# Designing a nanobody against a phage HNH domain-containing protein

The site on this HNH domain-containing protein, from an unclassified Caudoviricetes phage, poses a mixed chemical problem. Its helices expose methionine, leucine and phenylalanine beside polar and charged groups, so a binder has to cover greasy surface without stranding those groups away from water. All structures here were modelled, and every outcome is a prediction drawn from a computed interface, not a measurement.

Target sequence, possibly one domain of the protein: MGKKRRHTRVPPKPKSYSRALPGQCRFCAKPIFKNGFIHKRAQWHPMCALTWTIMNSPKDARRFVFIRDHGICAHCNYDCSPQGPDHARQIVQKLMQGFEVRKLGNWQLDHIVPLFAAQGNPDMWKLPNMQTLCEKCHVKKSKQDNETYSEFLCS

Starting nanobody: QVQLQESGGGLVQAGGSLRLSCAASERLSDFVSVGWFRQAPGREREFLAQIMWIIDFPYYAESVKDRTTISRDNAKNTVYLEMNNLNADDTGIYFCAASDSYGKVTEEGYDYWGQGTQVTVSS

The predicted pose of the binder on its target:
């Protein structure tokens, strides 16, 4: 039986995910307070729940990366938004107002440190490790990642 | 009990600037977003600006975006509102608010409110 490949594309679950007591956050393990009292019926701080959603939902990650980056490629500054900068600002305004927006442009959500090299570090699934790349830059960066992090490709 | 406290209000000359601070009894980073509203006499509460903690991108009402800045200082557990080129229409009570959810910039989208700080712009 050969060695098992690492599950590098799935974010690590925090220990509290399954071990949290009533009123403890499943993400950070800290108490959840409401109006000065432990809120025993809650399972997540709101910010922790949003963080976990972004780590686990490619759709939500892509939306937040677009709100931050407006579809601009981090490497070459090409505008990957659907119809240019004015339209990108309109999309961001709609997203911030709670509207659904289906098309965010033709770009790749890229992990700055690739997930296969994350070594279980949960920060690698968070927004600071995400960037917008056009298809051309994404292909180039993926090749560079395979060379730079080649030691993590052997499982 | 969540307590938000605005400061920095007062009397300001027309053409001048304001800088308001919002501090909280709990970590502001535990909320999804923090925003600023104002209420002129006899008017409904008006959204001004919002910042979400998970991204570093502020959002502004169209009417004030050219002269307004929202910012945060996580170390001080504080959110700031700066507004320039004030006029008499900017007179009112300014409120800090925090939300457990994102994507709403109406007062119904905010769960916690400060008592407000008065800003009066003299002509």
């Amino acid at each position: 039986m050969g060695k098992k490949r690492r599950h590098t594309r799935v974010p690590p679950k925090p220990k509290s995910y399954s071990r949290a007591l009533p009123g403890q956050c499943r993400f950070c393990a800290k108490p959840i307070f409401k109006n000065g009292f432990i809120h025993k019926r809650a399972q997540w701080h709101p910010m922790c729940a949003l963080t976990w959603t972004i780590m686990n939902s490619p759709k939500d990650a892509r939306r937040f990366v677009f709100i931050r980056d407006h579809g601009i490629c981090a490497h070459c500054n090409y505008d990957c938004s659907p119809q240019g900068p004015d339209h990108a600002r309109q999309i961001v305004q709609k997203l911030m107002q709670g509207f659904e927006v289906r098309k965010l442009g033709n770009w790749q959500l890229d992990h700055i440190v690739p997930l296969f090299a994350a070594q279980g570090n949960p920060d690698m699934w968070k927004l600071p490790n995400m960037q917008t790349l056009c298809e051309k830059c994404h292909v180039k960066k993926s090749k560079q990642d395979n060379e730079t992090y080649s030691e993590f490709l052997c499982s | 009990q969540v307590q938000l406290q605005e400061s920095g209000g007062g009397l300001v000359q027309a053409g001048g600037s304001l800088r308001l601070s919002c501090a909280a009894s709990e970590r502001l980073s535990d909320f999804v977003s923090v925003g600023w509203f104002r209420q002129a006499p006899g008017r409904e509460r008006e959204f001004l600006a919002q910042i979400m903690w998970i991204i570093d991108f502020p959002y502004y009402a169209e009417s004030v975006k050219d002269r307004t800045t929202i910012s945060r200082d996580n170390a001080k557990n504080t959110v700031y509102l700066e507004m320039n080129n004030l006029n008499a229409d900017d007179t009112g009570i300014y409120f800090c608010a925090a939300s457990d959810s994102y994507g709403k910039v109406t007062e119904e989208g905010y769960d916690y409110w400060g008592q407000g700080t008065q800003v009066t712009v003299s002509s």

Numbering is sequential along each chain rather than by an antibody scheme. Every mutation was made in the nanobody, on the running best.

## Ile54His and Gly103Ala

With histidine in place of Ile54 (CDR2) and alanine in place of Gly103 (CDR3), predicted affinity fell sharply. The nanobody's Ile54 had nestled among the target's Met47, Leu50, Thr51, Ile54, Phe64 and Leu127, while Gly103 only grazed the target. The mutant could not be placed reliably. A polar ring in that greasy patch is the likelier cause, though the mutations were not separated.

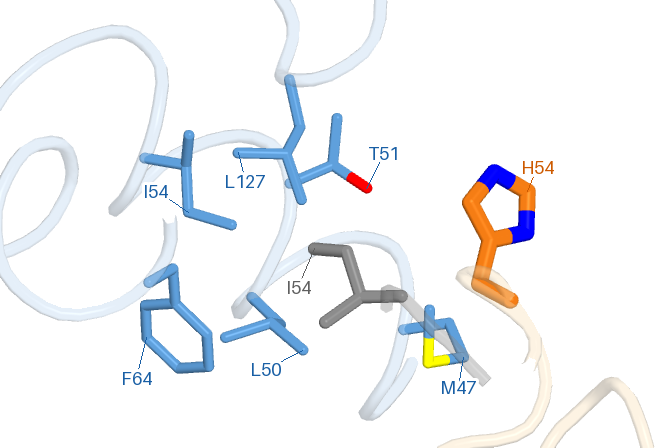
Histidine in place of Ile54 near target Met47, Leu50 and Phe64, with the old side chain gray, the new one orange and target residues blue. Throughout, dashed lines are the polar contacts of just the one model drawn; only those that persist from model to model count as bonds in the text.

## Ser29Glu and Tyr102Phe

Computed binding went up with glutamate in place of Ser29 (CDR1) and phenylalanine in place of Tyr102 (CDR3). Residue 29 still only brushed target Met47. Phe102 kept the tyrosine's contacts with target Leu50 and Phe64 and added Arg63 and Met96, while nanobody Val105 gained packing and a backbone hydrogen bond with Met96. Shedding a hydroxyl may suit these largely nonpolar surroundings, but neither mutation was tested alone. This design became the running best.

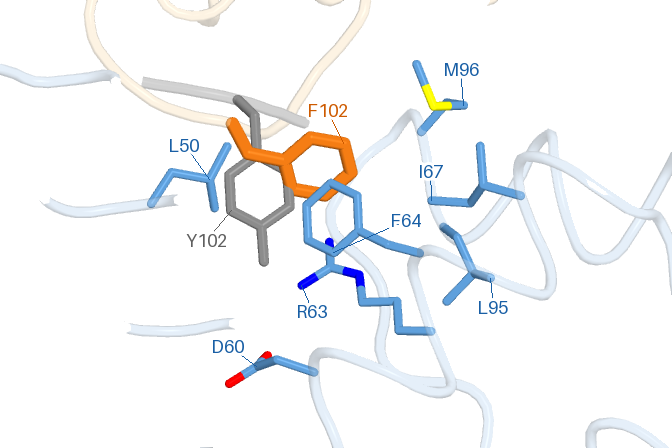
Phenylalanine in place of Tyr102, with target Leu50, Arg63, Phe64 and Met96.

## Tyr59Gly and Val105Tyr

Glycine in place of Tyr59 (CDR2), together with tyrosine in place of Val105 (CDR3), was computed to be strongly unfavorable. Tyr59 had lain against target Val92, Gln93 and Met96, whereas glycine scarcely reached Met96. Tyr105 still touched Met96 and Gln97 but lacked the valine's backbone hydrogen bond. Either loss could have contributed.

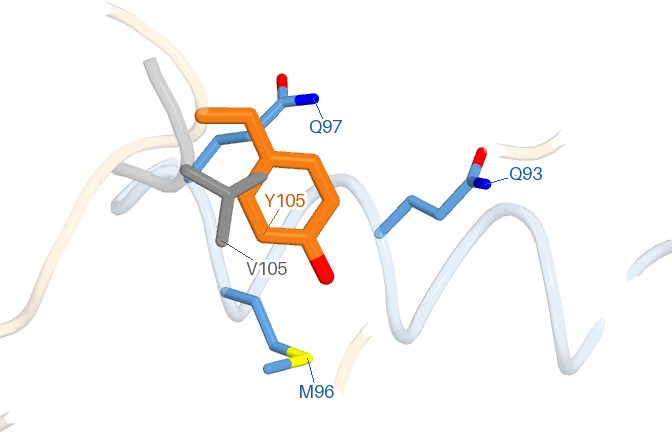
Tyrosine in place of Val105, with target Gln93, Met96 and Gln97.

## Tyr59Ser

Predicted affinity fell with serine in place of Tyr59. Serine hydrogen-bonded to target Gln93 and still met Met96, but no longer reached Val92, and nanobody Val105 lost its backbone bond to Met96. A small polar group apparently could not replace the ring's broad packing.

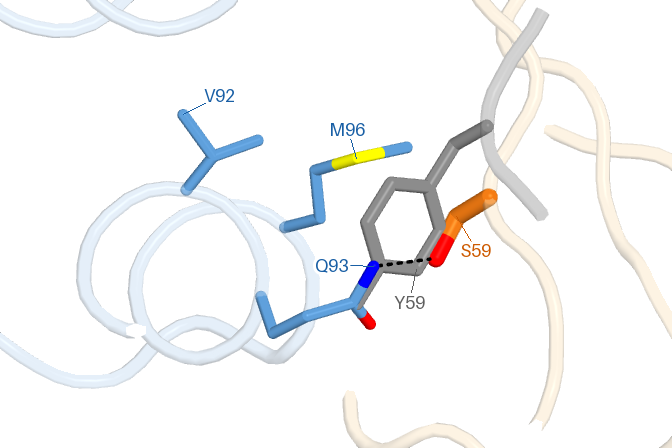
Serine in place of Tyr59, with target Val92, Gln93 and Met96.

## Asp100Ala and Gly103His

Alanine in place of Asp100 and histidine in place of Gly103, both in CDR3, raised computed binding. Alanine kept the contact with target Pro46 without putting a charge against its ring. Where glycine had hardly touched, histidine packed against target Gln97 and Gly98 and hydrogen-bonded to the backbone of Met96 and Gly98.

The pose also shifted: nanobody Arg27 met target Phe33, and nanobody Glu29 gained packing on target His45 and a backbone bond to Met47. Some contacts disappeared, including that of nanobody Ile54 with target Phe64. The gain could not be assigned to one mutation, and both entered the running best.

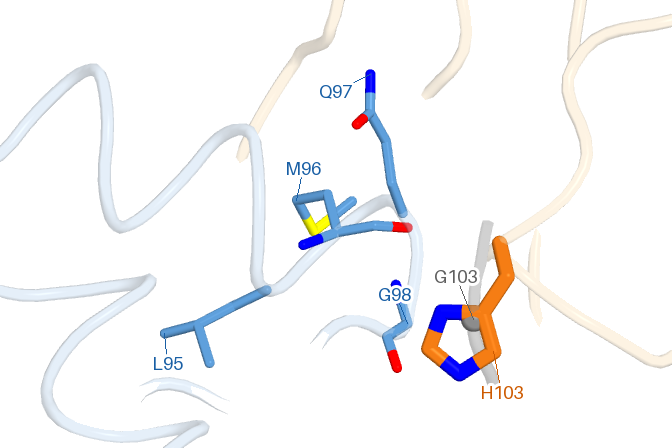
Histidine in place of Gly103, with target Met96, Gln97 and Gly98.

## Asp30Tyr and Phe31Gln

Computed binding dropped steeply with tyrosine in place of Asp30 and glutamine in place of Phe31, and no dependable pose emerged. The original CDR1 residues had only skimmed target His45, Pro46 and Met47, so the contacts do not explain the result. These positions may help shape the loop.

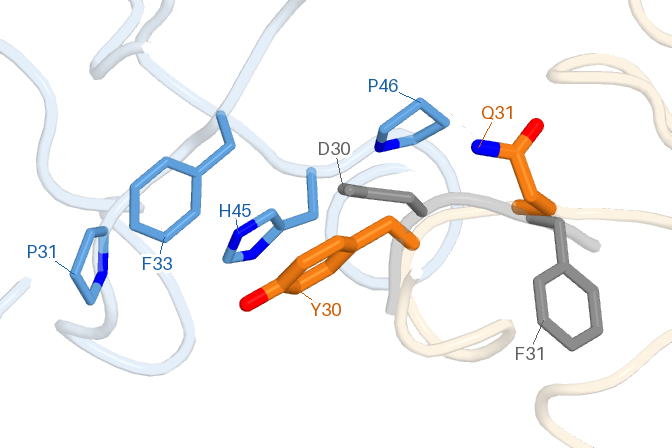
Tyrosine in place of Asp30 and glutamine in place of Phe31, with target Pro31, Phe33, His45 and Pro46.

## Phe57Leu

Leucine in place of Phe57 (CDR2) left predicted affinity essentially unchanged. It kept contact with target Ile67 and Met96 but gave up His70 and Val92, suggesting that the ring's extra reach mattered little. The running best retained phenylalanine.

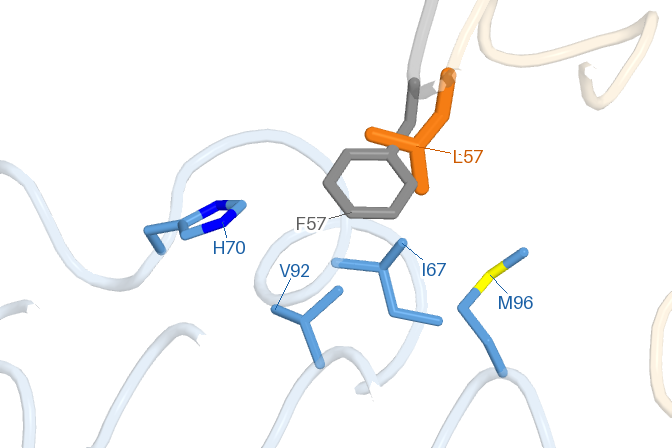
Leucine in place of Phe57, with target Ile67, His70, Val92 and Met96.

## Glu29Phe and His103Gly

The pairing of phenylalanine in place of Glu29 with glycine in place of His103 was computed to be unfavorable. Phe29 preserved the contacts with target His45 and Met47 and added Lys30, though without a negative charge to complement that lysine. Glycine gave up the histidine's hydrogen bonds and packing, and nanobody Ile55 left target Arg68. Which mutation mattered more was unresolved.

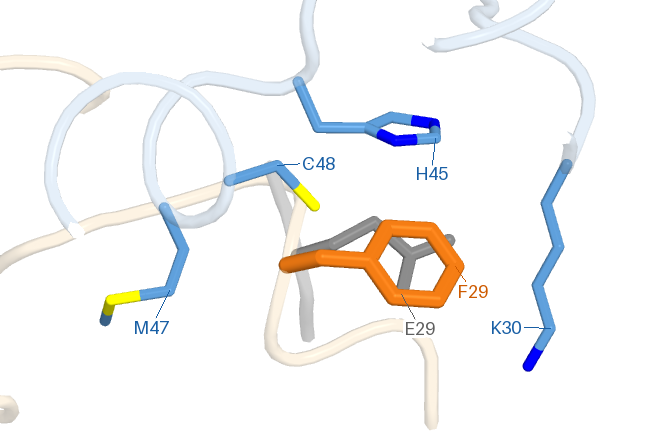
Phenylalanine in place of Glu29, with target Lys30, His45 and Met47.

## Trp53Val

Valine in place of Trp53 (CDR2) sent computed binding far down. Tryptophan had rested against target Met47, and without it the nanobody had no reliable placement. The large indole may both cover the methionine and brace CDR2, which a small branched side chain would do poorly.

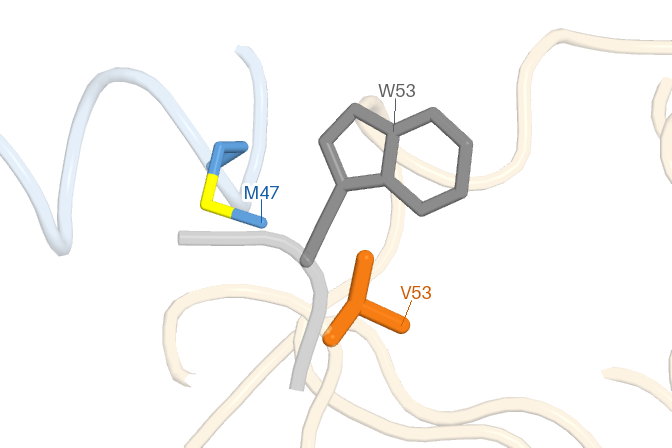
Valine in place of Trp53, with target Met47.

## Met52Leu

Predicted affinity rose with leucine in place of Met52 (CDR2). Both side chains touched target Phe64 and Met96, and nanobody Ile55 actually lost contact with Phe64, so the contacts alone do not account for the gain. Leucine, being less flexible, may fill the same nonpolar space at a lower cost in ordering. It was carried into the running best.

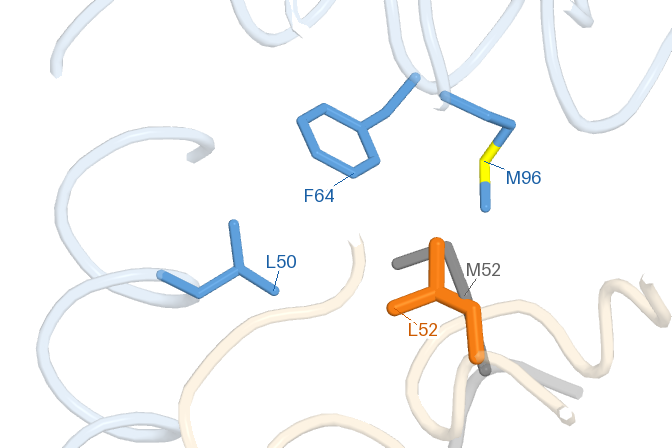
Leucine in place of Met52, with target Leu50, Phe64 and Met96.

## Ile55Met and Phe102Gly

With methionine in place of Ile55 (CDR2) and glycine in place of Phe102, computed binding went down. Methionine kept target Ile67 and Arg68 and added Phe64 and Leu127. Glycine, however, made no lasting contact where the ring had covered Phe64 and Met96, and nanobody His103 lost its bond to target Gly98. Removing the ring plausibly outweighed any benefit from methionine.

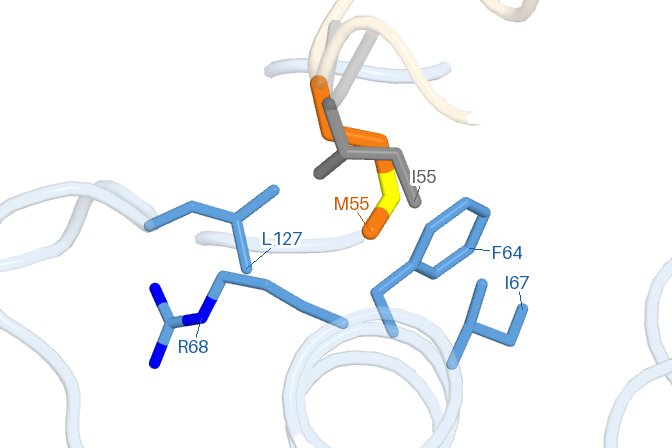
Methionine in place of Ile55, with target Phe64, Ile67, Arg68 and Leu127.

## Leu52Glu

Glutamate in place of Leu52 was computed to be highly unfavorable. It touched target Met96 but no longer Phe64, and nanobody His103 came away from target Gly98. Burying a carboxylate among nonpolar residues probably carried a heavy desolvation cost that methionine and leucine had avoided.

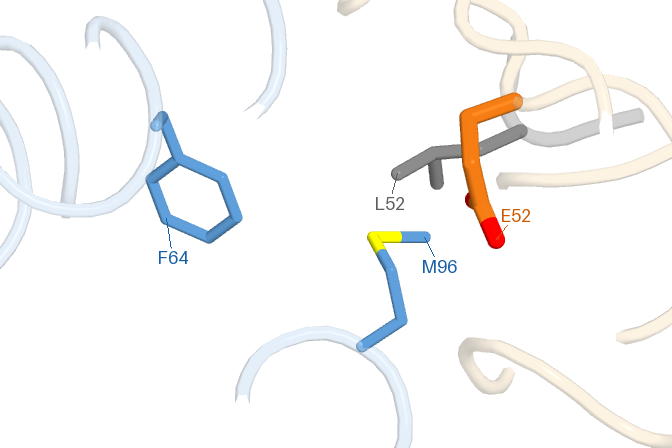
Glutamate in place of Leu52, with target Phe64 and Met96.

## Arg27Lys and Ala100Ile

A large fall in predicted affinity followed lysine in place of Arg27 (CDR1) and isoleucine in place of Ala100. Arginine had hydrogen-bonded to the backbone of target Pro31 and packed against Phe33; lysine held no stable contact. Isoleucine still met target Pro46, but nanobody Glu29 lost its hold on target His45 and Met47. Either the missing guanidinium or the added bulk could have displaced CDR1.

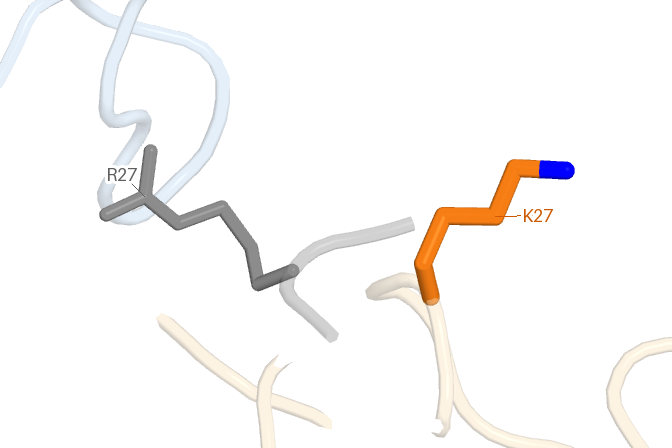
Lysine in place of Arg27, with the old binder laid onto the new pose and no target residue close enough to draw.

## Glu29Thr and Ala100Val

Threonine in place of Glu29, combined with valine in place of Ala100, lowered computed binding greatly. Residue 29 kept its contacts with target His45 and Met47, and residue 100 still touched Pro46, leaving the fall unexplained by contacts. Both designs with a branched aliphatic residue at 100 fared poorly, hinting at limited room, although each carried a second mutation.

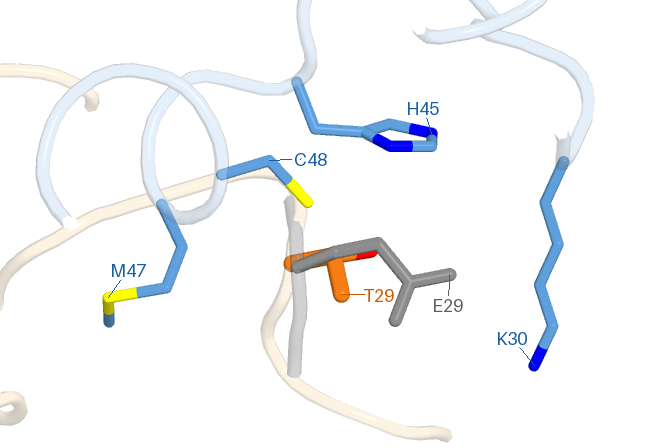
Threonine in place of Glu29, with target Lys30, His45 and Met47.

## Leu28Thr and His103Gly

Predicted affinity held about level with threonine in place of Leu28 (CDR1) and glycine in place of His103. Residue 28 remained marginal to target Met47. The histidine's contacts vanished, while nanobody Tyr59 gained packing on target Met96 and a hydrogen bond to Gln97, perhaps compensating. His103 thus looked dispensable here, which cautions against crediting it for the earlier gain. Neither mutation was kept.

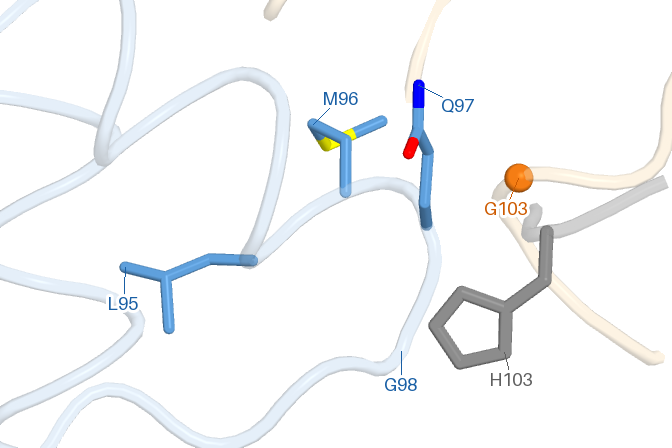
Glycine in place of His103, with target Met96, Gln97 and Gly98.

## The resulting nanobody

The best design overall carried Glu29, Leu52, Ala100, Phe102 and His103. Its predicted affinity was far above that of the start, and its interface was modelled with confidence.

Final sequence: QVQLQESGGGLVQAGGSLRLSCAASERLEDFVSVGWFRQAPGREREFLAQILWIIDFPYYAESVKDRTTISRDNAKNTVYLEMNNLNADDTGIYFCAASASFHKVTEEGYDYWGQGTQVTVSS

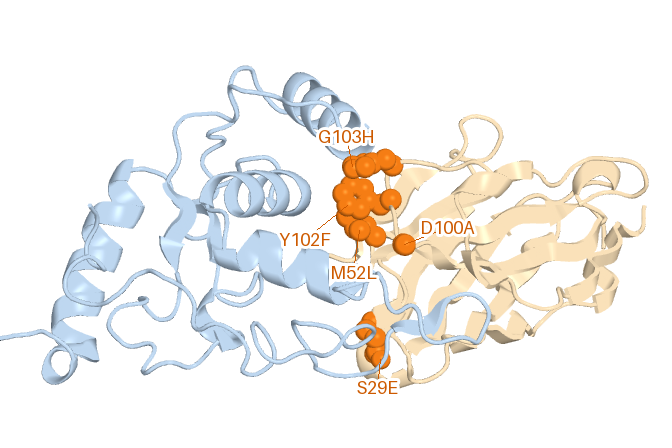
The final complex, with the target pale blue, the nanobody pale orange and side chains that differ from the start as orange spheres.

## What the target wants from a binder

The predictions favored a nonpolar core over target Met47, Leu50, Phe64 and Met96. Single mutations gave the clearest support: leucine at nanobody position 52, tryptophan at 53 and tyrosine at 59 beside target Gln93, with either phenylalanine or leucine at 57. Paired mutations pointed, less firmly, to isoleucine at 54, phenylalanine at 102 and a small uncharged residue at 100 against target Pro46.

At the rim, the predictions leaned toward keeping nanobody Arg27, Glu29, Asp30 and Phe31, while histidine at 103 appeared optional. They disfavored charge at 52 and small side chains at 53 and 59, and probably also polarity at 54, branching at 100 and loss of the ring at 102.